A methionine at the end of a short helix, its flexible, sulfur-bearing side chain available for nonpolar contact, was the most distinctive residue of this site on ArsD, the arsenite efflux transporter metallochaperone from Pseudomonadota. The binder was a nanobody, numbered here sequentially along its chain. All structures and binding effects described below were predicted by computation, and none was measured in a laboratory.

Target sequence: MKKLEIYDPAMCCSTGVCGPEVDPVLVQFAADLKWVAEQGVTVQRYNLGQEPQAFAANADVVKQMATGMDRLPVVLVDGEIVSAGIYLTRAQLAHKLGLA

Starting nanobody: QVQLVESGGGVVQAGGSLRLSCAASGSTSGIWMMAWYRQAPGNVRRLVAAIMAKNGATNYEDSVRGRFTISRDNAENTVSLQMNSLKPEDTAIYYCNVLQIFAERGRGIISWGQGTQVTVSS

Computed backbone of the complex, before any changes:
């Protein structure tokens, strides 16, 4: 089964519900990742504010970050970058993972 | 790798202000982000504020937004945290953090300071 990794920018949390305002893009993305996990995909999510070592240790992520801050989030399937700088929709995630 | 020295911690009354400073020395090339974290007793170390080296963009924990300001000086080897309207829940050890990115080596390096205590009494 495939592995999905997400390297998020620095933010207070990855769920979109951290402060007085809800970020609907992040809320939907968190729900979509739950759906992906239910399909048997291993999902690992890193936040630059909480897990900076995970970023520093991944050569492909480091190369994206060196290009600019707008390259986060970085999304990998089985260790290969499939997107950078955007939060994929559920349909896009399913396609990248071979679920659709 | 950089060496980081924090200063400016201390004891202050609720509603007061402190300014933390962190001087970076050693191999300072490739600095991508400078940040302040804090660790309260019994808790994990958490991001308080970060500043991006390239464009100066900042990010803040929600509980400090509007009260704390992160900044870099003109030399860009010192990062400061201005802490206003301090509350007892801001009591923690504050750590300076630097992330260096070296694209050619595909590698990041993380450096931490030793920490400076901030205590806010009610």
């Amino acid at each position: 089964m495939k592995k999905l990794e997400i390297y998020d920018p620095a933010m207070c949390c990855s769920t979109g519900v951290c402060g007085p305002e809800v970020d609907p893009v992040l809320v939907q993305f968190a729900a979509d990742l739950k759906w992906v996990a239910e399909q048997g995909v291993t999902v690992q999510r890193y936040n630059l504010g909480q897990e900076p070592q995970a970023f520093a240790a991944n050569a492909d992520v480091v190369k994206q970050m060196a290009t600019g801050m707008d390259r986060l989030p970085v999304v990998l399937v089985d260790g290969e970058i499939v997107s950078a700088g955007i939060y994929l929709t559920r349909a896009q995630l399913a396609h990248k993972l071979g679920l659709a | 790798q950089v060496q980081l020295v924090e200063s400016g911690g201390g004891v202050v009354q609720a509603g007061g202000s402190l300014r933390l400073s962190c001087a970076a020395s050693g191999s300072t090339s490739g600095i991508w982000m400078m940040a302040w974290y804090r660790q309260a007793p019994g808790n994990v170390r958490r991001l308080v504020a970060a500043i991006m080296a390239k464009n100066g963009a900042t990010n803040y924990e929600d509980s400090v937004r509007g009260r704390f300001t992160i900044s870099r000086d003109n030399a860009e080897n010192t990062v400061s945290l201005q802490m206003n309207s301090l509350k007892p829940e801001d009591t923690a050890i504050y750590y300076c953090n630097v992330l260096q990115i070296f694209a050619e080596r595909g590698r990041g390096i993380i450096s931490w300071g030793q920490g400076t205590q901030v205590t806010v009494s009610s």

That methionine, the target's M69, met the binder's W32 from CDR1 and M52 and N55 from CDR2. Binder framework residues Y37 and L47 lay against target G49, while CDR3 reached across the helical residues from P52 to A66. Each candidate was made from, and compared with, the best design so far, called the parent sequence.

The first candidate carried a swap of A to P at position 103 in CDR3, where the alanine had only grazed the target's K63 and A66. Predicted binding was improved, and this became the parent sequence. The proline rested firmly against both residues. Its ring probably supplied more nonpolar surface, and may also have stiffened the loop in a useful shape.

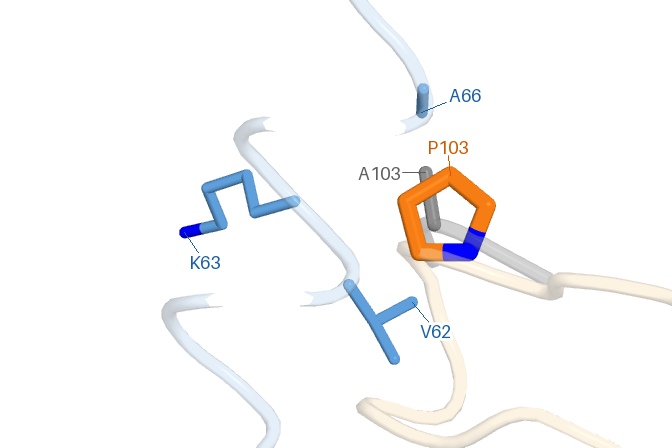
A to P at position 103 beside target V62, K63 and A66, with the old side chain gray, the new one orange and target residues blue. In every panel, a dashed line is a polar contact in that particular model; the text goes by what most predictions agree on, which may be fewer bonds.

Two CDR3 swaps followed, L to E at position 99 and I to T at position 110. L99 had lightly touched target L48, A56 and M65, and I110 had lain against P52, Q53 and A56. Predicted binding was greatly reduced, and no reliable binding arrangement emerged. Placing a charge and a hydroxyl against a mostly nonpolar surface may have been costly, though neither swap could be blamed individually.

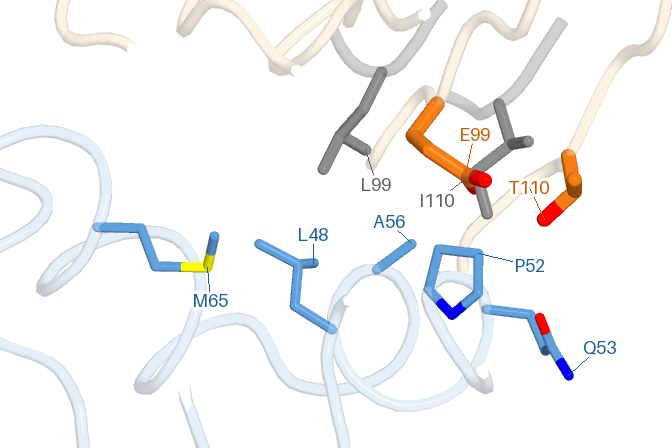
L to E at position 99 and I to T at position 110, with target L48, P52, Q53, A56 and M65.

The next candidate combined W to L at position 32 with I to Y at position 110, again replacing the isoleucine over the target's P52. W32 had covered target L48, M65 and M69 and hydrogen-bonded to the M65 backbone. The pair sharply reduced predicted binding, leaving the complex without a dependable model. Leucine may have underfilled one site, or tyrosine crowded the other.

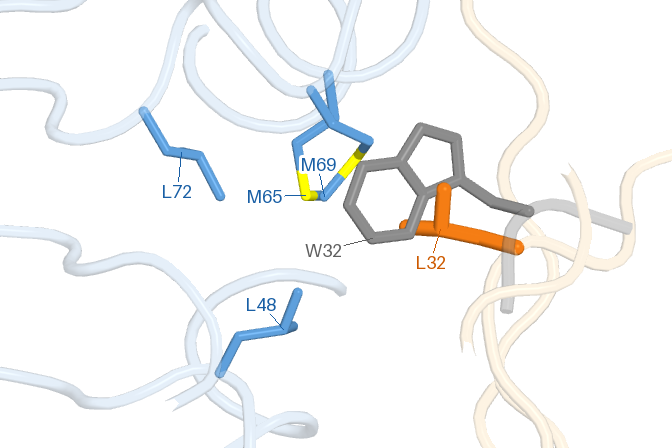
W to L at position 32, with target L48, M65, M69 and L72.

W to L at position 32 was also paired with G to D at position 106, a CDR3 glycine that had brushed target N58 and A59. Predicted binding was reduced. The nanobody shifted, with L32 meeting target M65 and A66 but missing L48 and M69, and D106 forming a backbone-to-backbone hydrogen bond with A59. The binder's I101 also lost M65 and A66. New framework contacts apparently failed to compensate for the disturbed nonpolar core.

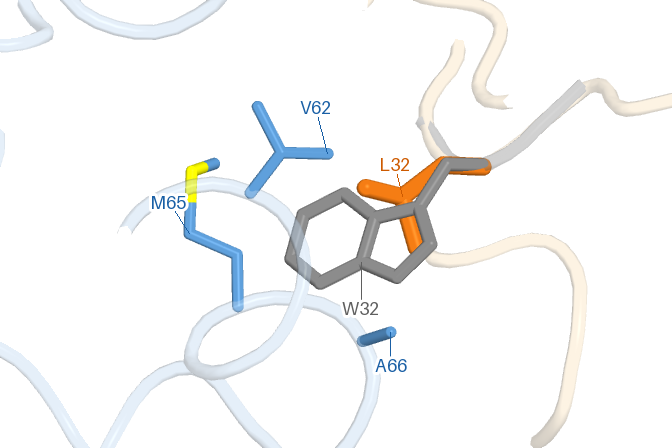
W to L at position 32 near target V62, M65 and A66, with the old binder superimposed on the new pose.

Another candidate took P to T at position 103 and I to G at position 110, replacing the side chains that met target K63 and A66 and the patch around P52. A large reduction in predicted binding resulted. T103 made no lasting contact, G110 only skimmed target Q53, and the binder moved so that W32 left L48 and M69. Removing nonpolar support at two points of CDR3 probably allowed the slip.

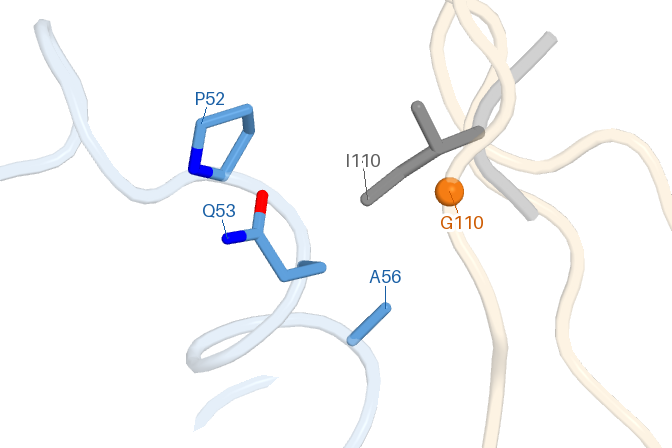
I to G at position 110, with target P52, Q53 and A56.

P to D at position 103 then changed only the proline beside target K63 and A66. Predicted binding was strongly reduced. The aspartate kept contact with A66 but formed no salt bridge to the lysine, and the backbone hydrogen bond between binder G108 and target A56 disappeared. The loop seemed to depend on shape and nonpolar contact here, and a nearby positive charge did not make an acid suitable.

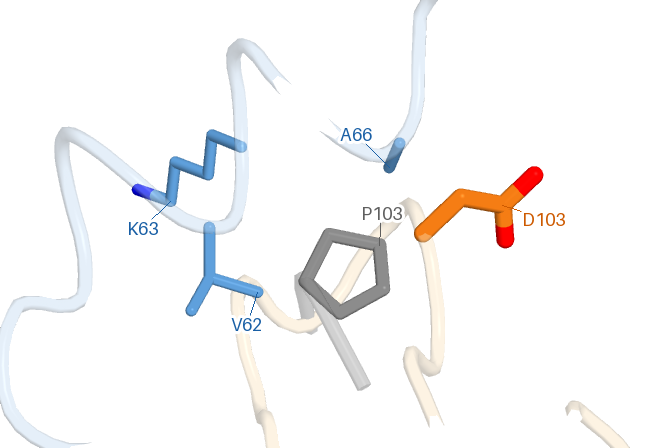
P to D at position 103, with target V62, K63 and A66.

In CDR2, K to E at position 54 came with N to V at position 59. K54 had made glancing contact with target T67, and N59 had hydrogen-bonded to the backbone of A10. Together they improved predicted binding, and both entered the parent sequence. E54 lay against target M69 and hydrogen-bonded to its backbone, while V59 nestled against A10 and M11. Either the new polar link or the added nonpolar contact could have produced the gain.

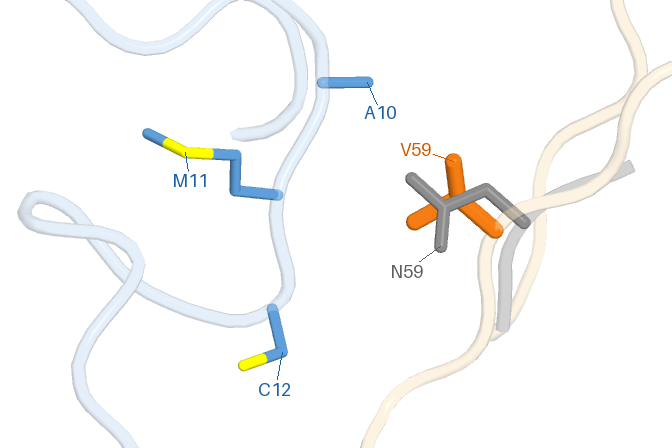
N to V at position 59, with target A10, M11 and C12.

N to M at position 55 was tried with G to W at position 106. N55 had been at the fringe of target M69, and G106 in faint contact with N58, A59 and V62. Predicted binding was much reduced. The binder's M55 found no stable partner, while W106 pressed against target A59 and K63. A bulky ring may have distorted a turn that needed glycine, although the swaps were not separated.

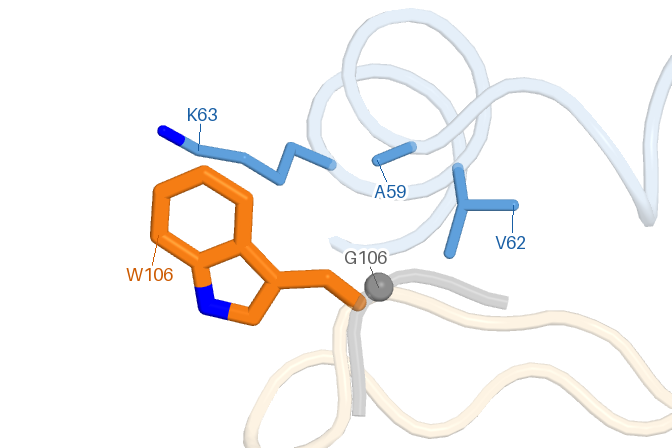
G to W at position 106, with target A59, V62 and K63.

Conservative swaps came next, W to F at position 32, over target L48, M65 and M69, and I to V at position 110, over P52, Q53 and A56. Predicted binding was essentially unchanged, and the parent sequence stayed as it was. F32 covered the same residues without the hydrogen bond, and V110 kept P52 and Q53 but no longer reached A56. Preserving the character of each side chain appeared sufficient.

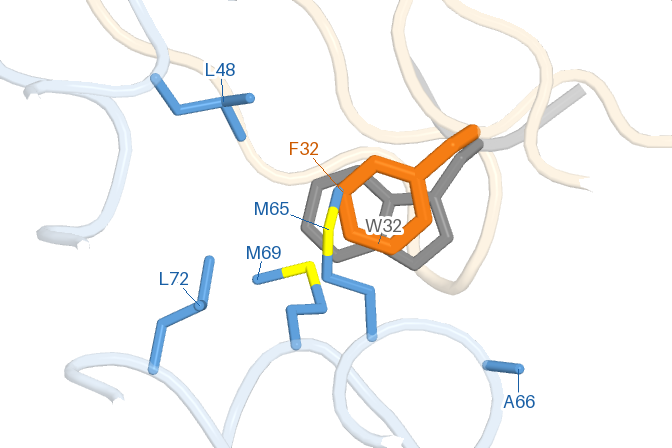
W to F at position 32, with target L48, M65, A66, M69 and L72.

A further candidate joined M to W at position 52 in CDR2 with F to L at position 102 in CDR3. M52 had leaned on target M69, while F102 had scarcely reached V62. This greatly reduced predicted binding. W52 touched both A10 and M69, but binder E54 no longer lay against M69, and L102 had no persistent contact. The tryptophan may have crowded its neighbors, or the phenylalanine may have been supporting its own loop.

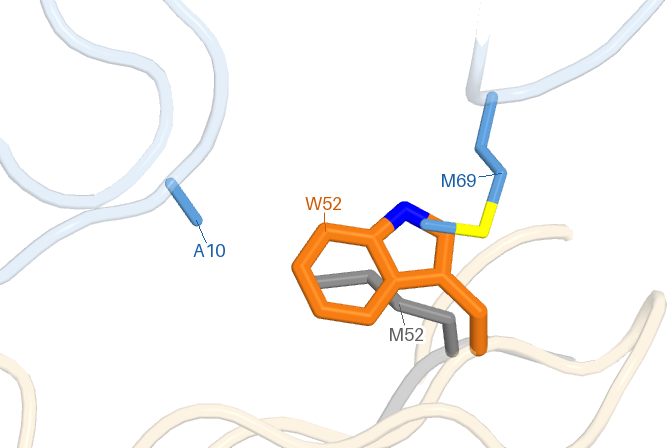
M to W at position 52, with target A10 and M69.

L to W at position 99 and I to L at position 110 altered the residues lying loosely over target L48, A56 and M65 and more closely over P52, Q53 and A56. Predicted binding was heavily reduced. L110 kept the isoleucine's partners, and W99 spread across L48, P52, F55, A56 and M65. However, binder E54 lost M69 and Y37 changed its hydrogen-bond partner, suggesting that the added bulk had pushed the rest of the interface out of register.

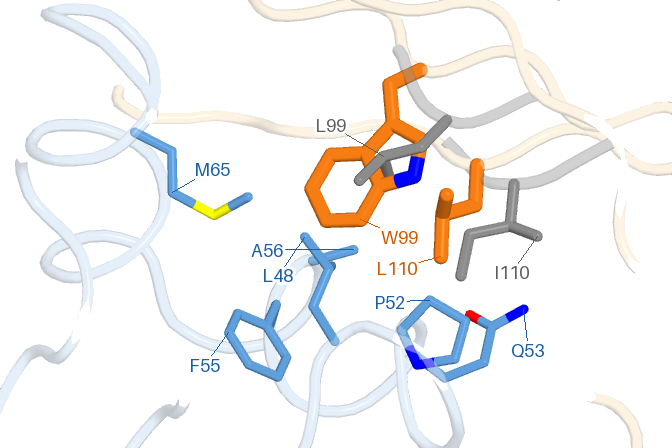
L to W at position 99 and I to L at position 110, with target L48, P52, Q53, F55, A56 and M65.

G to F at position 108 replaced the CDR3 glycine whose backbone hydrogen-bonded to that of target A56. By itself, it caused a large reduction in predicted binding. The ring reached target L48, F55, A56, V62 and M65, but the hydrogen bond was gone, and binder M33, I101 and I110 lost contact with L48, V62 and A56, respectively. The side chain seemed to act as a wedge where the backbone had approached closely.

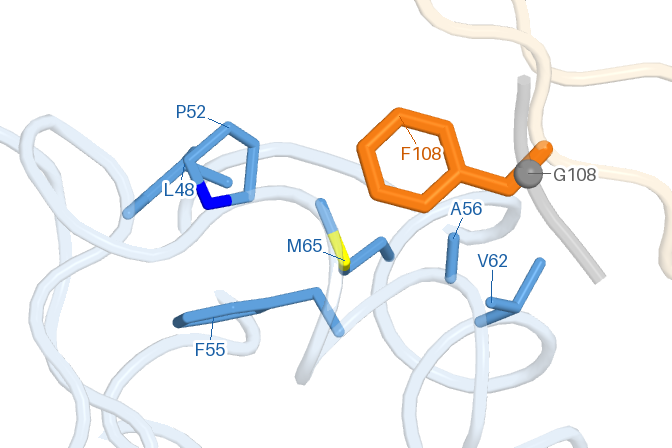
G to F at position 108, with target L48, P52, F55, A56, V62 and M65.

W to V at position 32 and M to N at position 52 changed two residues that shared target M69, the tryptophan also spanning L48 and M65. Predicted binding was severely reduced. Both replacements still touched M69, but V32 reached neither L48 nor M65. Thinner nonpolar cover was a likely cause, with the share of each swap unknown.

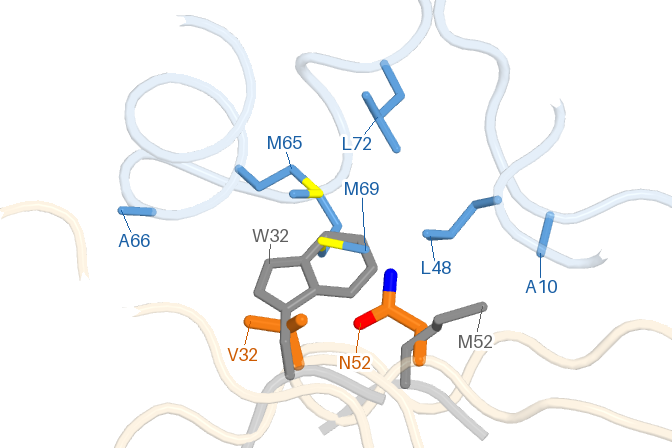
W to V at position 32 and M to N at position 52, with target A10, L48, M65, A66, M69 and L72.

W to F at position 32 was then made alone, removing the indole that covered target L48, M65 and M69 and bonded to the M65 backbone. Predicted binding was about the same, and the parent sequence kept W32. Phenylalanine again preserved the nonpolar contacts without the hydrogen bond. A broad aromatic face therefore seemed to matter more than that bond.

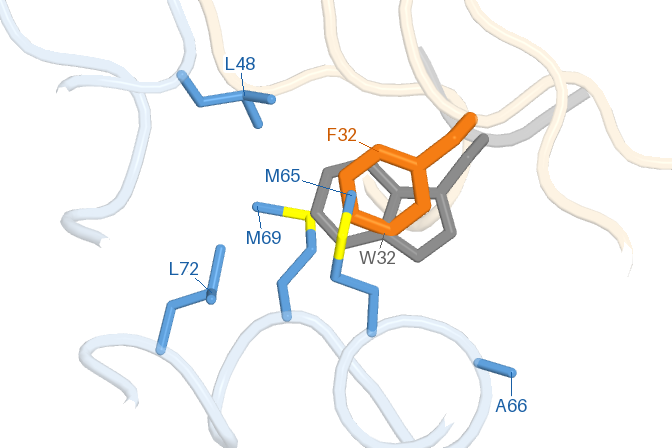
W to F at position 32 on its own, with target L48, M65, A66, M69 and L72.

G to S at position 108 put a small side chain on the residue bonded to the target's A56 backbone. Predicted binding was drastically reduced, and the nanobody could not be placed with confidence. Since serine and phenylalanine both fared badly, this position probably had no room for a side chain or required backbone angles available mainly to glycine.

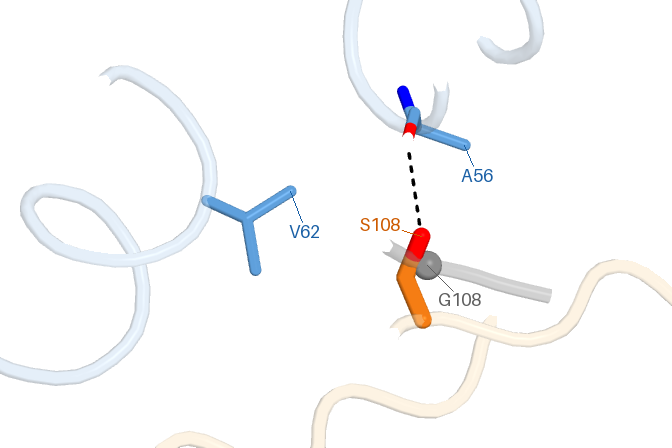
G to S at position 108, with target A56 and V62.

V to M at position 59 lengthened the side chain resting on target A10 and M11. This left predicted binding effectively unchanged, and the valine was retained. The binder's M59 kept M11 and exchanged A10 for M69, while E54 lost both its hydrogen bond and its other contact with M69. The gains and losses may simply have balanced.

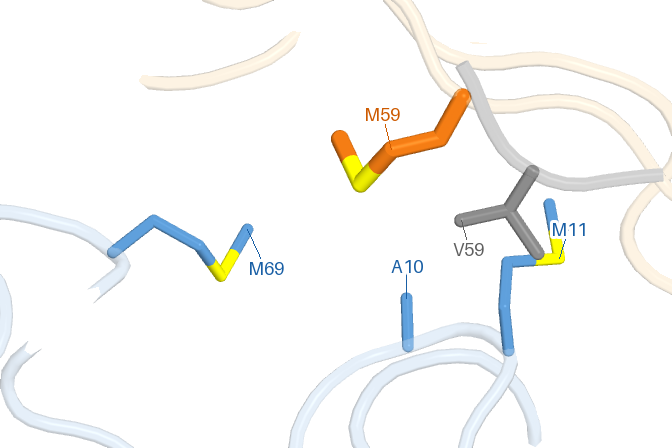
V to M at position 59, with target A10, M11 and M69.

G to V at position 106 replaced the glycine hovering near target N58, A59 and V62. Predicted binding was reduced. Valine made closer contact with A59, V62 and K63, yet binder G108 lost its hydrogen bond to A56. Together with the aspartate and tryptophan candidates, this suggested that the freedom of glycine was worth more here than additional contact.

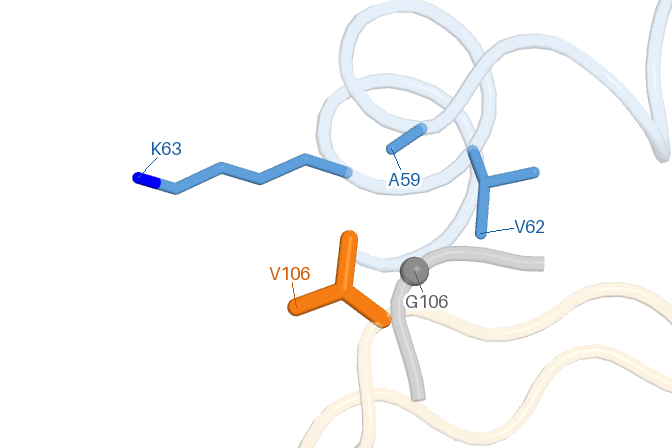
G to V at position 106, with target A59, V62 and K63.

N to S at position 97, at the base of CDR3, accompanied I to V at position 110. N97 had no regular target contact, while I110 had covered P52, Q53 and A56. Predicted binding was improved, and the candidate became the parent sequence. S97 also stayed clear of the target, V110 retained only P52, and binder N55 settled against M69. These contacts did not readily explain the gain. Valine had earlier appeared neutral alongside F32, hinting at an indirect effect of serine, but that swap was never tested alone.

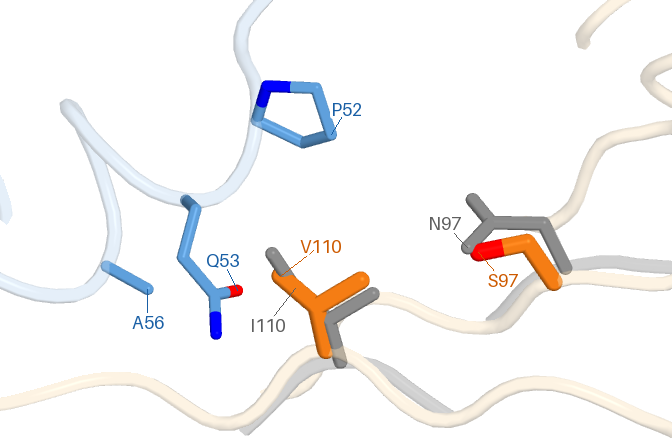
N to S at position 97 and I to V at position 110, with target P52, Q53 and A56.

N to F at position 55 replaced the asparagine now lying against target M69. Predicted binding was virtually unchanged, and the swap was not kept. The binder's F55 made no sustained contact, while its A57 came against M69, perhaps making up the difference.

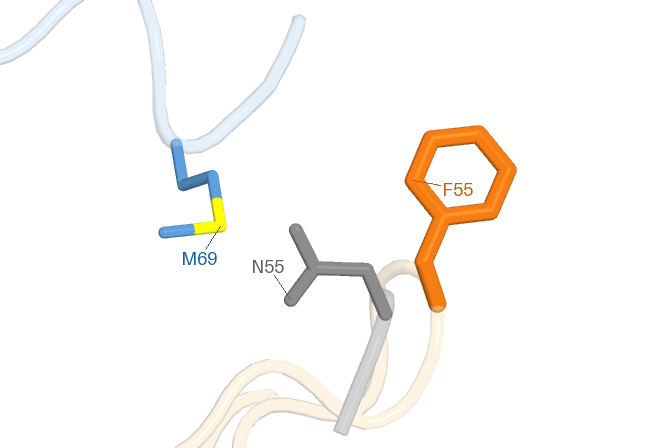
N to F at position 55, with target M69.

The best design overall carried A to P at position 103, K to E at position 54, N to V at position 59, N to S at position 97 and I to V at position 110. Its predicted binding was greatly improved over the start, and its interface was modelled with confidence.

Final nanobody: QVQLVESGGGVVQAGGSLRLSCAASGSTSGIWMMAWYRQAPGNVRRLVAAIMAENGATVYEDSVRGRFTISRDNAENTVSLQMNSLKPEDTAIYYCSVLQIFPERGRGIVSWGQGTQVTVSS

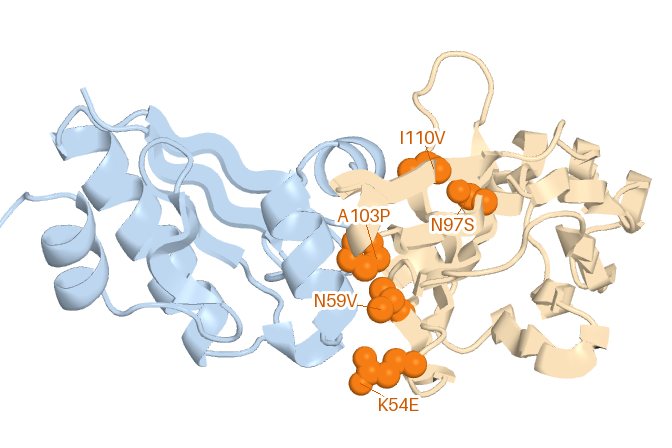
The whole final complex, with the target pale blue, the binder pale orange and the side chains that differ from the start as orange spheres.

The predictions favored a binder that covered the target's L48, M65 and M69 with an aromatic residue at position 32, either tryptophan or phenylalanine. Around it, binder M33 met L48, M52 met M69, I101 spanned V62, M65 and A66, and Y37 and L47 held G49, although of these only M52 was varied. The preferred CDR2 paired E54 at target M69 with valine or methionine at position 59 near M11, while position 55 tolerated either asparagine or phenylalanine.

In CDR3, the predictions favored proline at position 103 against target A66, glycine at position 106, and especially glycine at position 108 for the backbone hydrogen bond to A56. The best designs kept leucine at position 99 and a branched nonpolar residue at position 110 over P52, with serine at position 97 accompanying the valine. The swaps to avoid were an acid at position 103, any side chain on those glycines and, on the evidence of paired swaps, a smaller aliphatic residue at position 32, a charge at position 99, or tryptophan at position 52 or 99. Added bulk repeatedly made new contacts while predicted binding fell, so this surface appeared to reward a close nonpolar fit that left the loop backbones undisturbed.